Side-chain changes in a minibinder against chorismate mutase

The binder covers a mostly helical surface of chorismate mutase from Enterobacterales, where hydrophobic side chains lie among acidic and basic ones. It is a three-helix minibinder of 74 residues. All structures and binding outcomes here are computed, and none has been tested experimentally.

Target sequence: MTSQQSIAPSQCANMEAIRNEIDAIDRQVIRLLARRFDYVKAAAPFKKNPDEVQARERFTSMLAQRRDWATDYGLDAEMIEKLYRDLVGWFIAQEMAHWSGQNAERA

Starting binder, the first running best: MSELSRMLLEYMEAMIRETEERVRRNPGSEELERILRILRRMREAYRRSLRAEEEGAPQEEVNRAFIEFYLASQ

Co-folded model of the target and the binder:
Amino acid sequence: MTSQQSIAPSQCANMEAIRNEIDAIDRQVIRLLARRFDYVKAAAPFKKNPDEVQARERFTSMLAQRRDWATDYGLDAEMIEKLYRDLVGWFIAQEMAHWSGQNAERA
Amino acid sequence: MSELSRMLLEYMEAMIRETEERVRRNPGSEELERILRILRRMREAYRRSLRAEEEGAPQEEVNRAFIEFYLASQ
């Protein structure tokens, strides 16, 4: 998230100004998503012998928290919850690609 | 069905097909059989979550099915 000076939505003079601000925001969103995935990958060594009950509770709590944050920021909680399910699904897709390569090598 | 959903299902189907072939080539491999069971469980749970969402089920129910998919992937 850029914390630098930007042009407020009401102060943008034209569509180009609006597009530039959105582009800058999206660039930061993508950078933060990449950083998030780095930490998700780094979590793997700590998941030895996970307690299924604990893992279920932790994931459920994570989604609930995202809903709460969405509400705090004036966003639709259900929309944001779905967004985070999709982010998790995307990471799992990346893990499956890695798994498939390991399977192929073991054949 | 979203593009992400299609992609995930396609990945899971491809991995299942490949693993089924490896099981055929390596009969009696407990590890390959376990991997195949996990992949099939992931596919079923994910399909269930998509079906629940498409049918307009409460978000709790959608999340319950999605969590099963997530846990199986761990």
């Amino acid at each position: 998230m850029t914390s630098q000076q930007s042009i407020a939505p009401s102060q943008c003079a034209n569509m180009e100004a609006i597009r530039n601000e959105i582009d800058a925001i999206d660039r930061q969103v993508i950078r933060l998503l990449a950083r998030r995935f780095d930490y998700v990958k780094a979590a793997a060594p700590f998941k030895k012998n996970p307690d299924e009950v604990q893992a279920r509770e932790r994931f459920t709590s994570m989604l609930a928290q995202r809903r709460d944050w969405a509400t705090d920021y004036g966003l639709d909680a259900e929309m944001i919850e779905k967004l985070y399910r999709d982010l998790v699904g995307w990471f799992i897709a990346q893990e499956m690609a890695h798994w498939s390569g390991q399977n192929a090598e073991r054949a | 069905m979203s593009e992400l959903s299609r992609m995930l299902l396609e990945y899971m189907e491809a991995m299942i097909r490949e693993t089924e072939e490896r099981v055929r080539r390596n009969p009696g491999s407990e590890e390959l059989e376990r991997i195949l069971r996990i992949l099939r469980r992931m596919r079923e749970a994910y399909r269930r979550s998509l079906r629940a969402e498409e049918e307009g089920a409460p978000q709790e129910e959608v999340n319950r099915a999605f969590i099963e998919f997530y846990l199986a992937s761990q």

Step 1. According to the prediction, L4K/R25E/E53T binds worse than the running best. No reliable pose emerges. Binder Leu4 had rested against target Asp86 and Trp90, and Glu53 had formed salt bridges with target Lys82 and Arg85. Disturbing either site could be responsible, whereas Arg25 had no lasting contact.

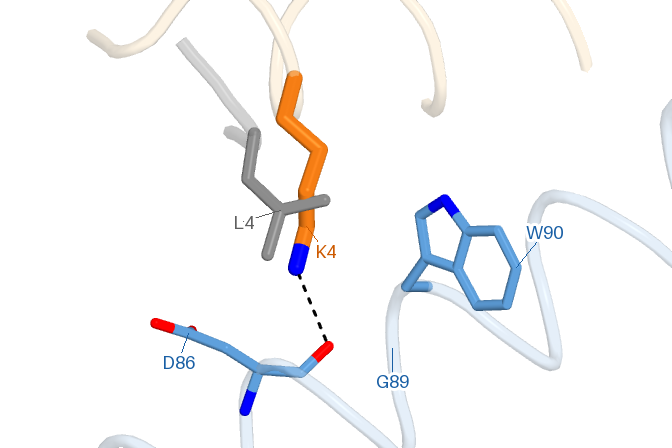
L4K near target Asp86, Gly89 and Trp90, with the old side chain gray, the new one orange and target residues blue. Only one of the repeated predictions is pictured each time, with dashes for its possible hydrogen bonds; the description keeps to bonds found in a majority of the models.

Step 2. The L8T/Q59L variant is a stronger predicted binder and becomes the running best. Binder position 8 trades target Gly89 and Ala93 for Trp90. Leu59 gives up glutamine's hydrogen bonds to target Glu78 and Glu81 but still lies against Glu78. Binder Ser2 gains a hydrogen bond to target Asp86. Neither change can be credited alone.

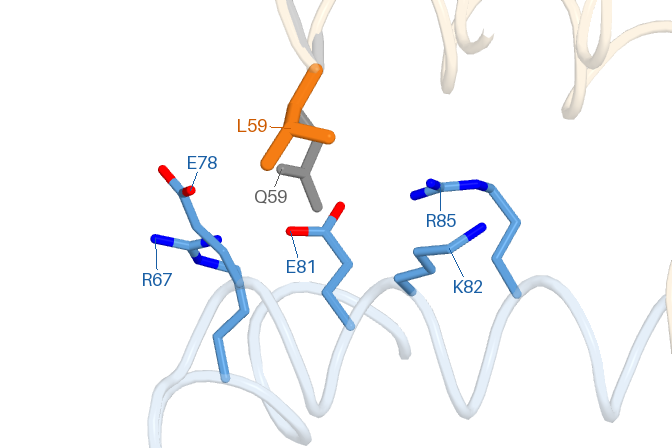
Q59L with target Arg67, Glu78, Glu81, Lys82 and Arg85.

Step 3. Status of Y11A/E31Q/E53G: predicted affinity is greatly diminished. The model cannot place this variant with confidence. It removes the binder's Tyr11 ring from target Ala93, Gln94 and Ala97, while Glu31 had only grazed the target. Losing the Glu53 salt bridges again is a plausible cause, and glycine may also loosen helix 2.

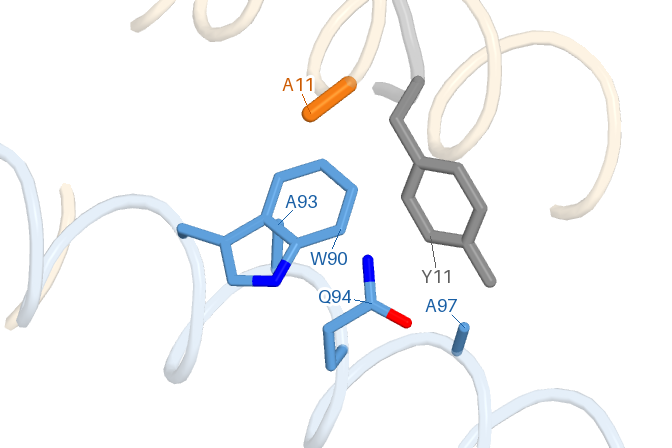
Y11A, laid onto the earlier design's pose, with target Trp90, Ala93, Gln94 and Ala97.

Step 4. If Y46D/L71M/S73Q is applied, binding is expected to fall sharply. No dependable pose remains. Binder Leu71 had contacted target Glu52 and Arg56, Ser73 had met Met96, and Tyr46 had brushed Gly89. Replacing that ring with a charge might disturb the binder's own packing, but the cause is unresolved.

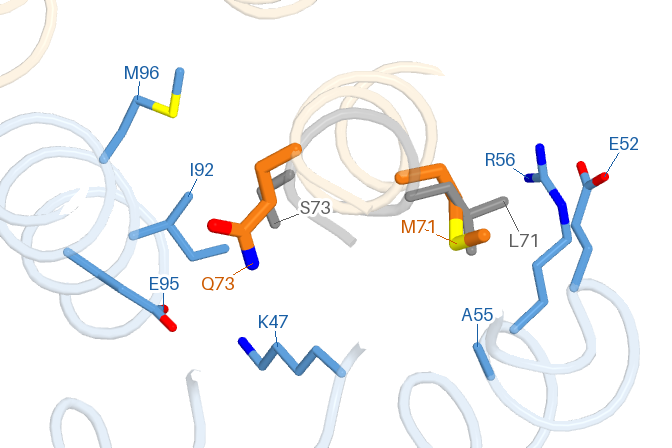
L71M/S73Q with target Lys47, Glu52, Ala55, Arg56, Ile92, Glu95 and Met96.

Step 5. In the prediction, S2Y/L39V/F66Y binds about as well as the running best, which stays. Binder Tyr2 loses the hydrogen bond to target Asp86, while Val39 keeps Met96. Tyr66 still contacts target Phe59 and Arg85 and adds hydrogen bonds to the backbone of Arg85 and Gly89, so gains and losses may cancel.

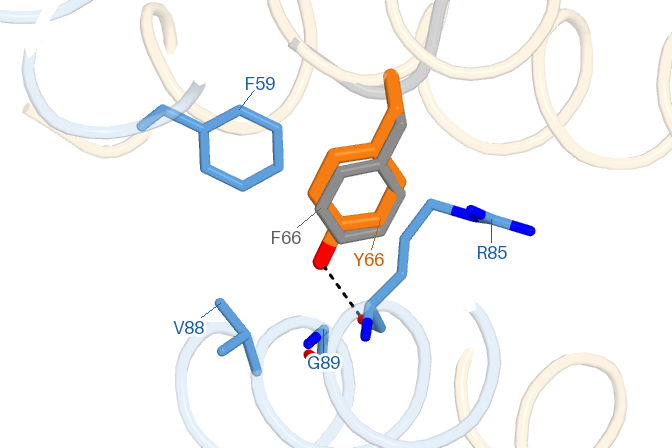
F66Y with target Phe59, Arg85, Val88 and Gly89.

Step 6. The T8L/Y11F/L59E variant is a weaker predicted binder than the running best. Binder Leu8 adds target Gly89, and Phe11 loses Gln94. Glu59 forms a salt bridge with target Arg85 but sits close to Glu78 and Glu81, where repulsion may outweigh that gain.

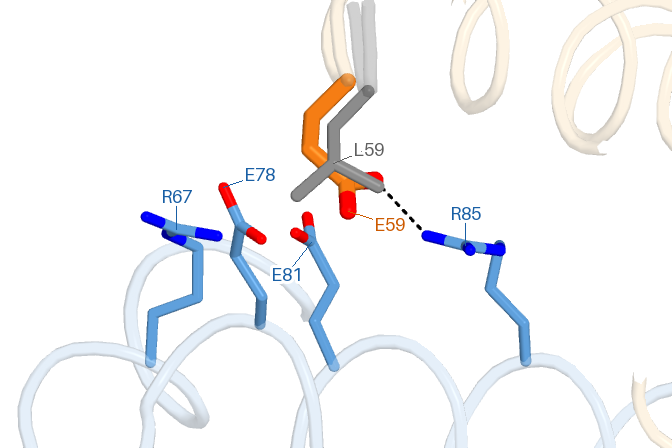
L59E with target Arg67, Glu78, Glu81 and Arg85.

Step 7. Status of T8L/L59E/N63Q: computed affinity is diminished. Binder Glu59 now pairs with target Arg67 but remains beside the same two glutamates. Gln63 keeps the hydrogen bond to target Glu81 and loses the one to Arg85. Repulsion again fits, although T8L accompanies L59E both times and could share the blame.

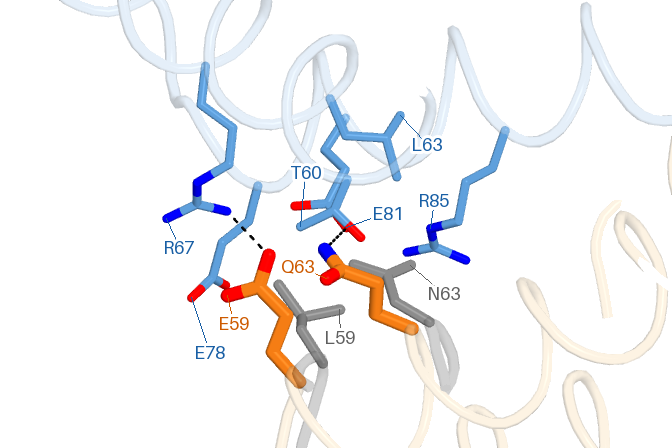
L59E/N63Q with target Thr60, Leu63, Arg67, Glu78, Glu81 and Arg85.

Step 8. If L4E/R22F is applied, predicted binding drops steeply. The pose becomes uncertain. Binder Arg22 had touched target Ala104. Glutamate at position 4 would put an acid beside target Asp86 and remove leucine's hydrophobic cover from Trp90, a likely cost.

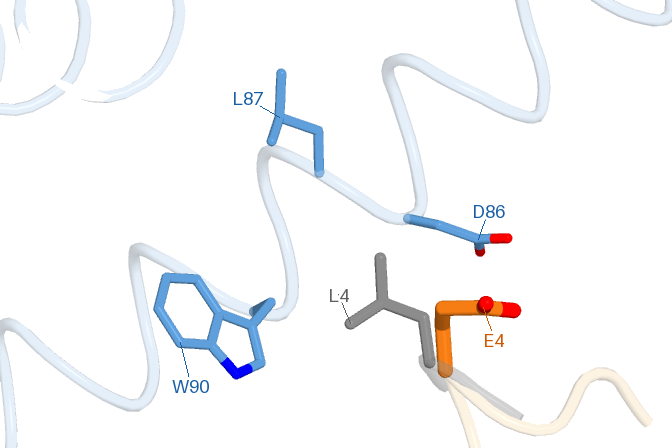
L4E with target Asp86, Leu87 and Trp90.

Step 9. According to the prediction, E31Q/F66H/L71I binds much like the running best, which is kept. Binder His66 holds target Phe59 and Arg85 but loses Val88 and Gly89. Ile71 preserves leucine's contacts, and Gln31 settles against target Asn103. Position 66 appears to tolerate several aromatic rings.

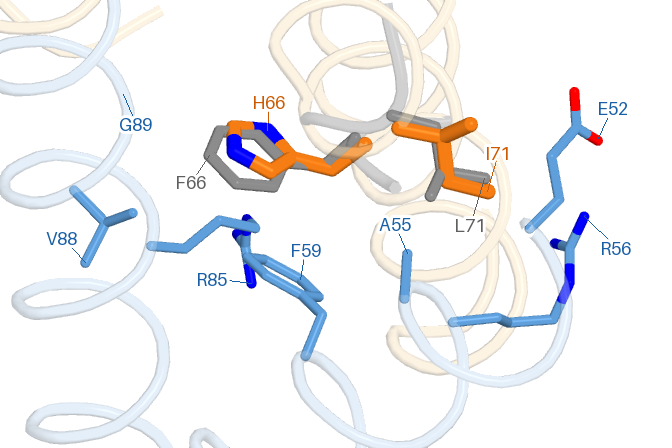
F66H/L71I with target Glu52, Ala55, Arg56, Phe59, Arg85, Val88 and Gly89.

Step 10. The Y11W/L32H/E68M variant is modelled as a weaker binder. Binder Trp11 reaches the same residues as tyrosine did, while His32 loses target Ala104 and Ala107. Met68 cannot keep glutamate's salt bridge to target Arg56, which may contribute to the decline.

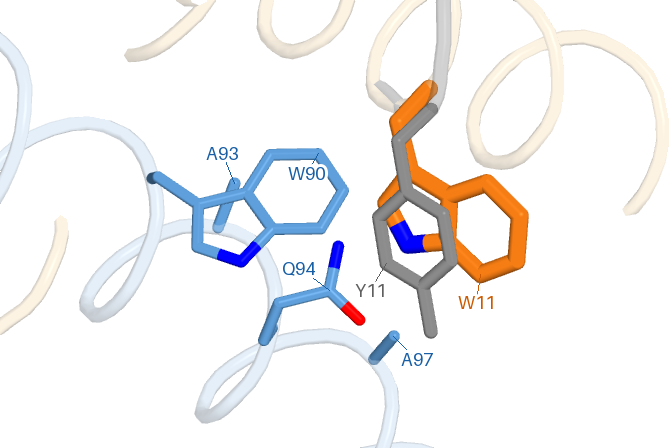
Y11W with target Trp90, Ala93, Gln94 and Ala97.

Step 11. Status of M7F/T8V/Q74Y: predicted affinity is reduced. Binder Phe7 and Val8 both stay on target Trp90, with Val8 adding Gly89. Tyr74 extends from target Pro50 to Lys47 and Ala55. These broader contacts do not explain the result.

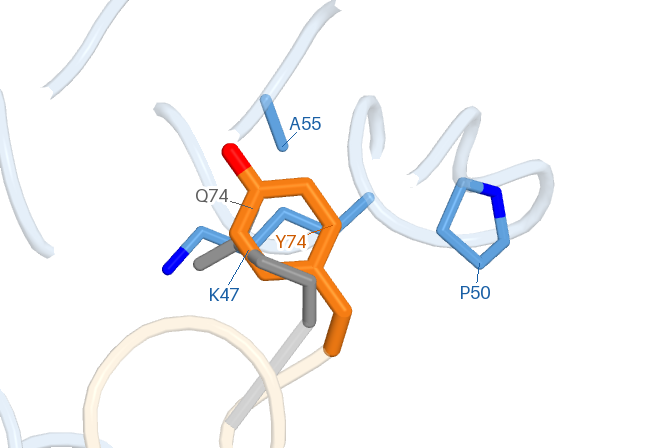
Q74Y with target Lys47, Pro50 and Ala55.

Step 12. If I35F/I67F is applied, predicted binding rises, making this the running best. Binder Phe35 shifts from target Trp99 and Asn103 to Met96 and Ser100. Phe67 keeps target Arg56 and Phe59 and adds Glu52 and Ala55. The rings plausibly cover these helical surfaces better than isoleucine does. Binder Arg22 also gains a hydrogen bond to target Ser100.

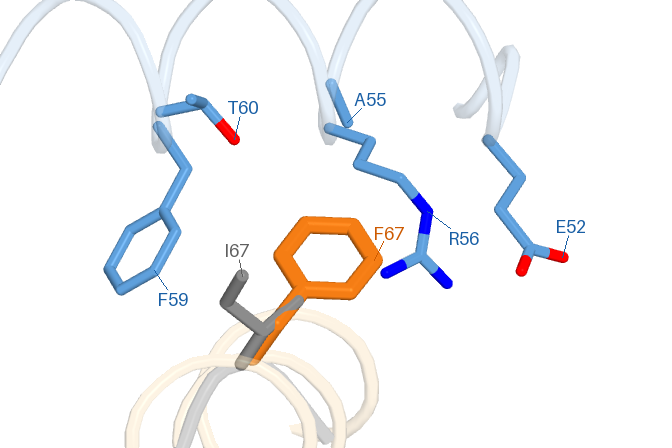
I67F with target Glu52, Ala55, Arg56, Phe59 and Thr60.

Step 13. According to the prediction, L4W/Y11D/M42F binds far worse than the running best. It has no trustworthy pose. Bulky rings replace binder Leu4, on target Asp86 and Trp90, and Met42, on target Met96. Asp11 brings charge toward target Ala93 and Ala97. Crowding or charge burial could each be responsible.

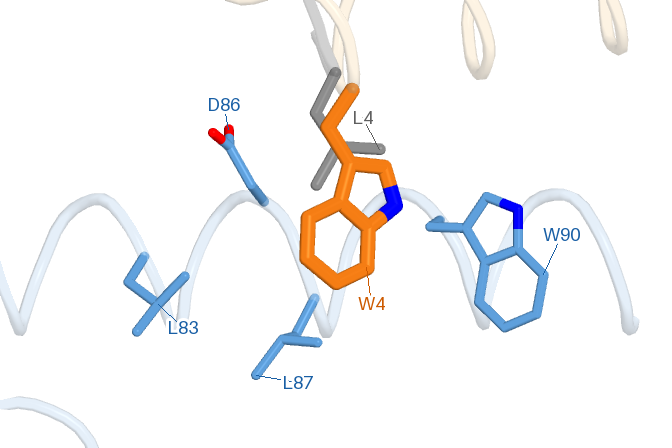
L4W with target Leu83, Asp86, Leu87 and Trp90.

Step 14. The R22N/F35Y/S73E variant is a weaker computed binder. Binder Asn22 loses arginine's contacts with target Ser100 and Ala104. Tyr35 keeps its packing and adds a hydrogen bond to the backbone of target Met96. Glu73 pairs with target Lys47 but approaches Glu95. The new polar bonds apparently fail to offset the costs.

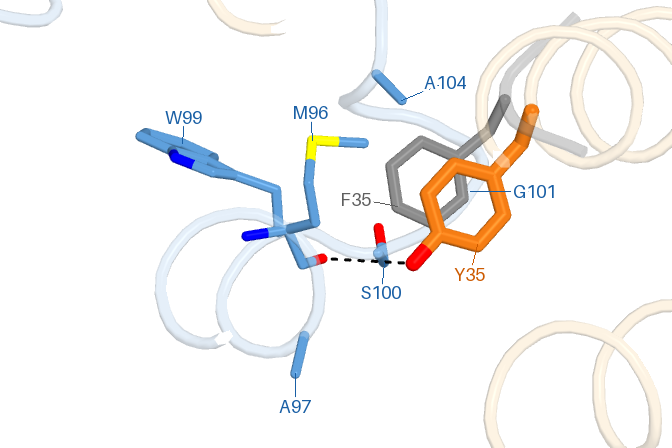
F35Y with target Met96, Ala97, Trp99, Ser100, Gly101 and Ala104.

Step 15. Status of T8V/Y11A/F67I: modelled affinity is diminished. Binder Val8 stays on target Trp90, and Ala11 only skims Ala93. Ile67 gives up target Glu52 and Ala55, consistent with the ring being useful there, although the other changes prevent firm attribution.

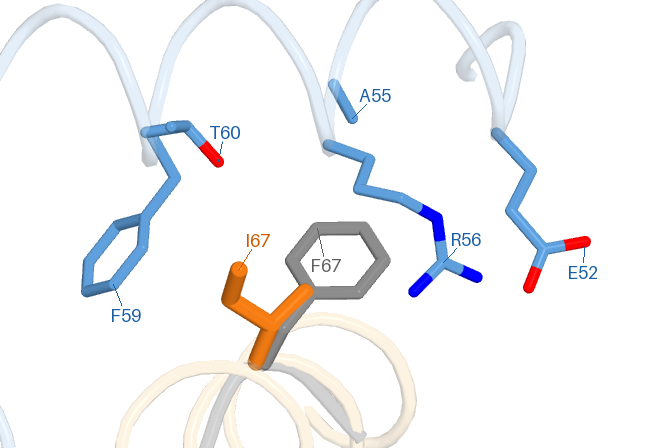
F67I with target Glu52, Ala55, Arg56, Phe59 and Thr60.

Step 16. If Y11A/S29N/R64E is applied, predicted binding goes up, and the variant becomes the running best. Binder Glu64 forms a salt bridge with target Arg56, where arginine had no stable contact, and is the likeliest contributor. Asn29 stays clear of the target. Ala11 makes only faint contact, so the tyrosine appears dispensable here, and the declines in steps 3 and 15 may stem from the accompanying changes.

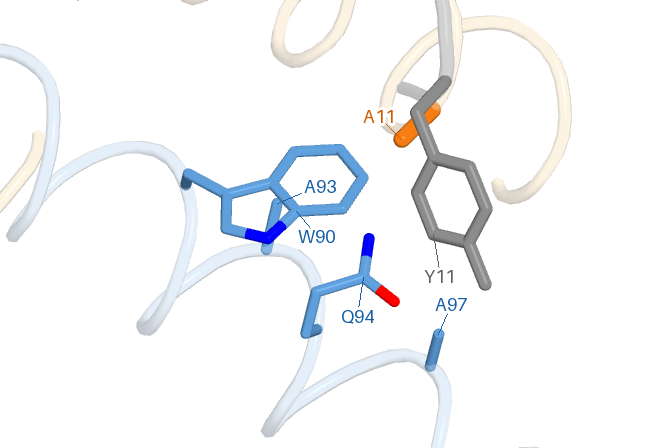
Y11A with target Trp90, Ala93, Gln94 and Ala97.

Step 17. According to the prediction, S2N/S5Q/L32A binds better than the running best and replaces it. Binder Asn2 keeps the hydrogen bond to target Asp86. Gln5 adds another and packs against that residue, which serine had hardly reached, probably explaining the gain. Position 32 has no persistent contact before or after.

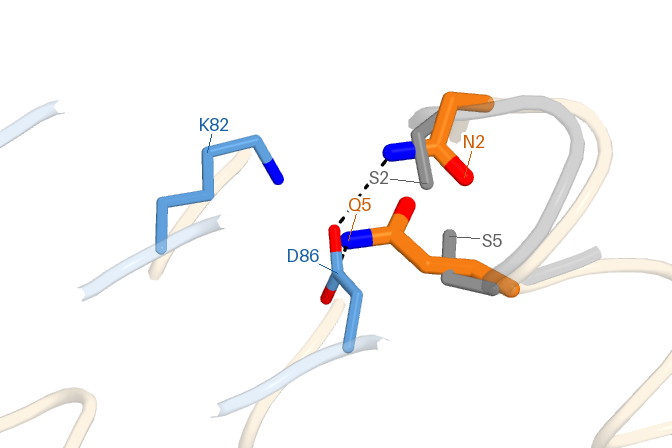
S2N/S5Q with target Lys82 and Asp86.

The best design carries the changes from steps 2, 12, 16 and 17. It has a confidently modelled interface and is predicted to bind far better than the starting design.

Final binder: MNELQRMTLEAMEAMIRETEERVRRNPGNEEAERFLRILRRMREAYRRSLRAEEEGAPLEEVNEAFFEFYLASQ

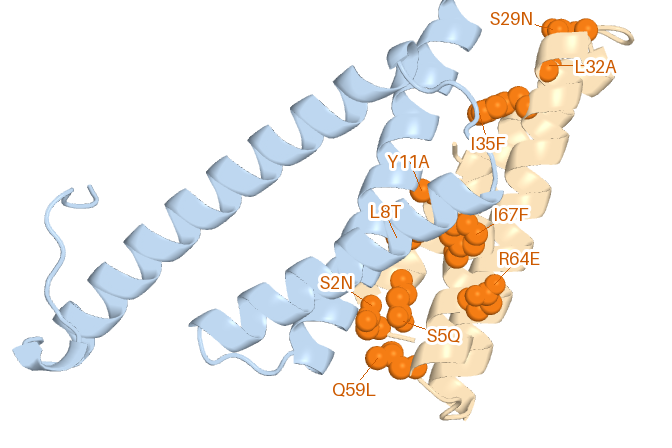
The final complex, with the target pale blue, the binder pale orange and side chains that differ from the start as orange spheres.

Because the changes came in groups, individual preferences remain inferences. On binder helix 1, the predictions favor Leu4, Met7 and Thr8 against target Trp90, with neutral hydrogen-bond donors at positions 2 and 5 facing Asp86. Position 11 can be small. Target Met96 is covered by binder Met15, Phe35 and Met42. On helix 3, they favor aromatic rings at positions 66 and 67 around target Phe59, and uncharged Leu59 by Glu78 and Glu81.

The favored polar anchors are binder Glu53 against target Lys82 and Arg85, Asn63 against Glu81 and Arg85, and Glu64 against Arg56. The predictions argue against charge or a large ring at binder position 4, removal of Glu53, and an acid at position 59 or 73, where a new salt bridge comes with a like-charged neighbor.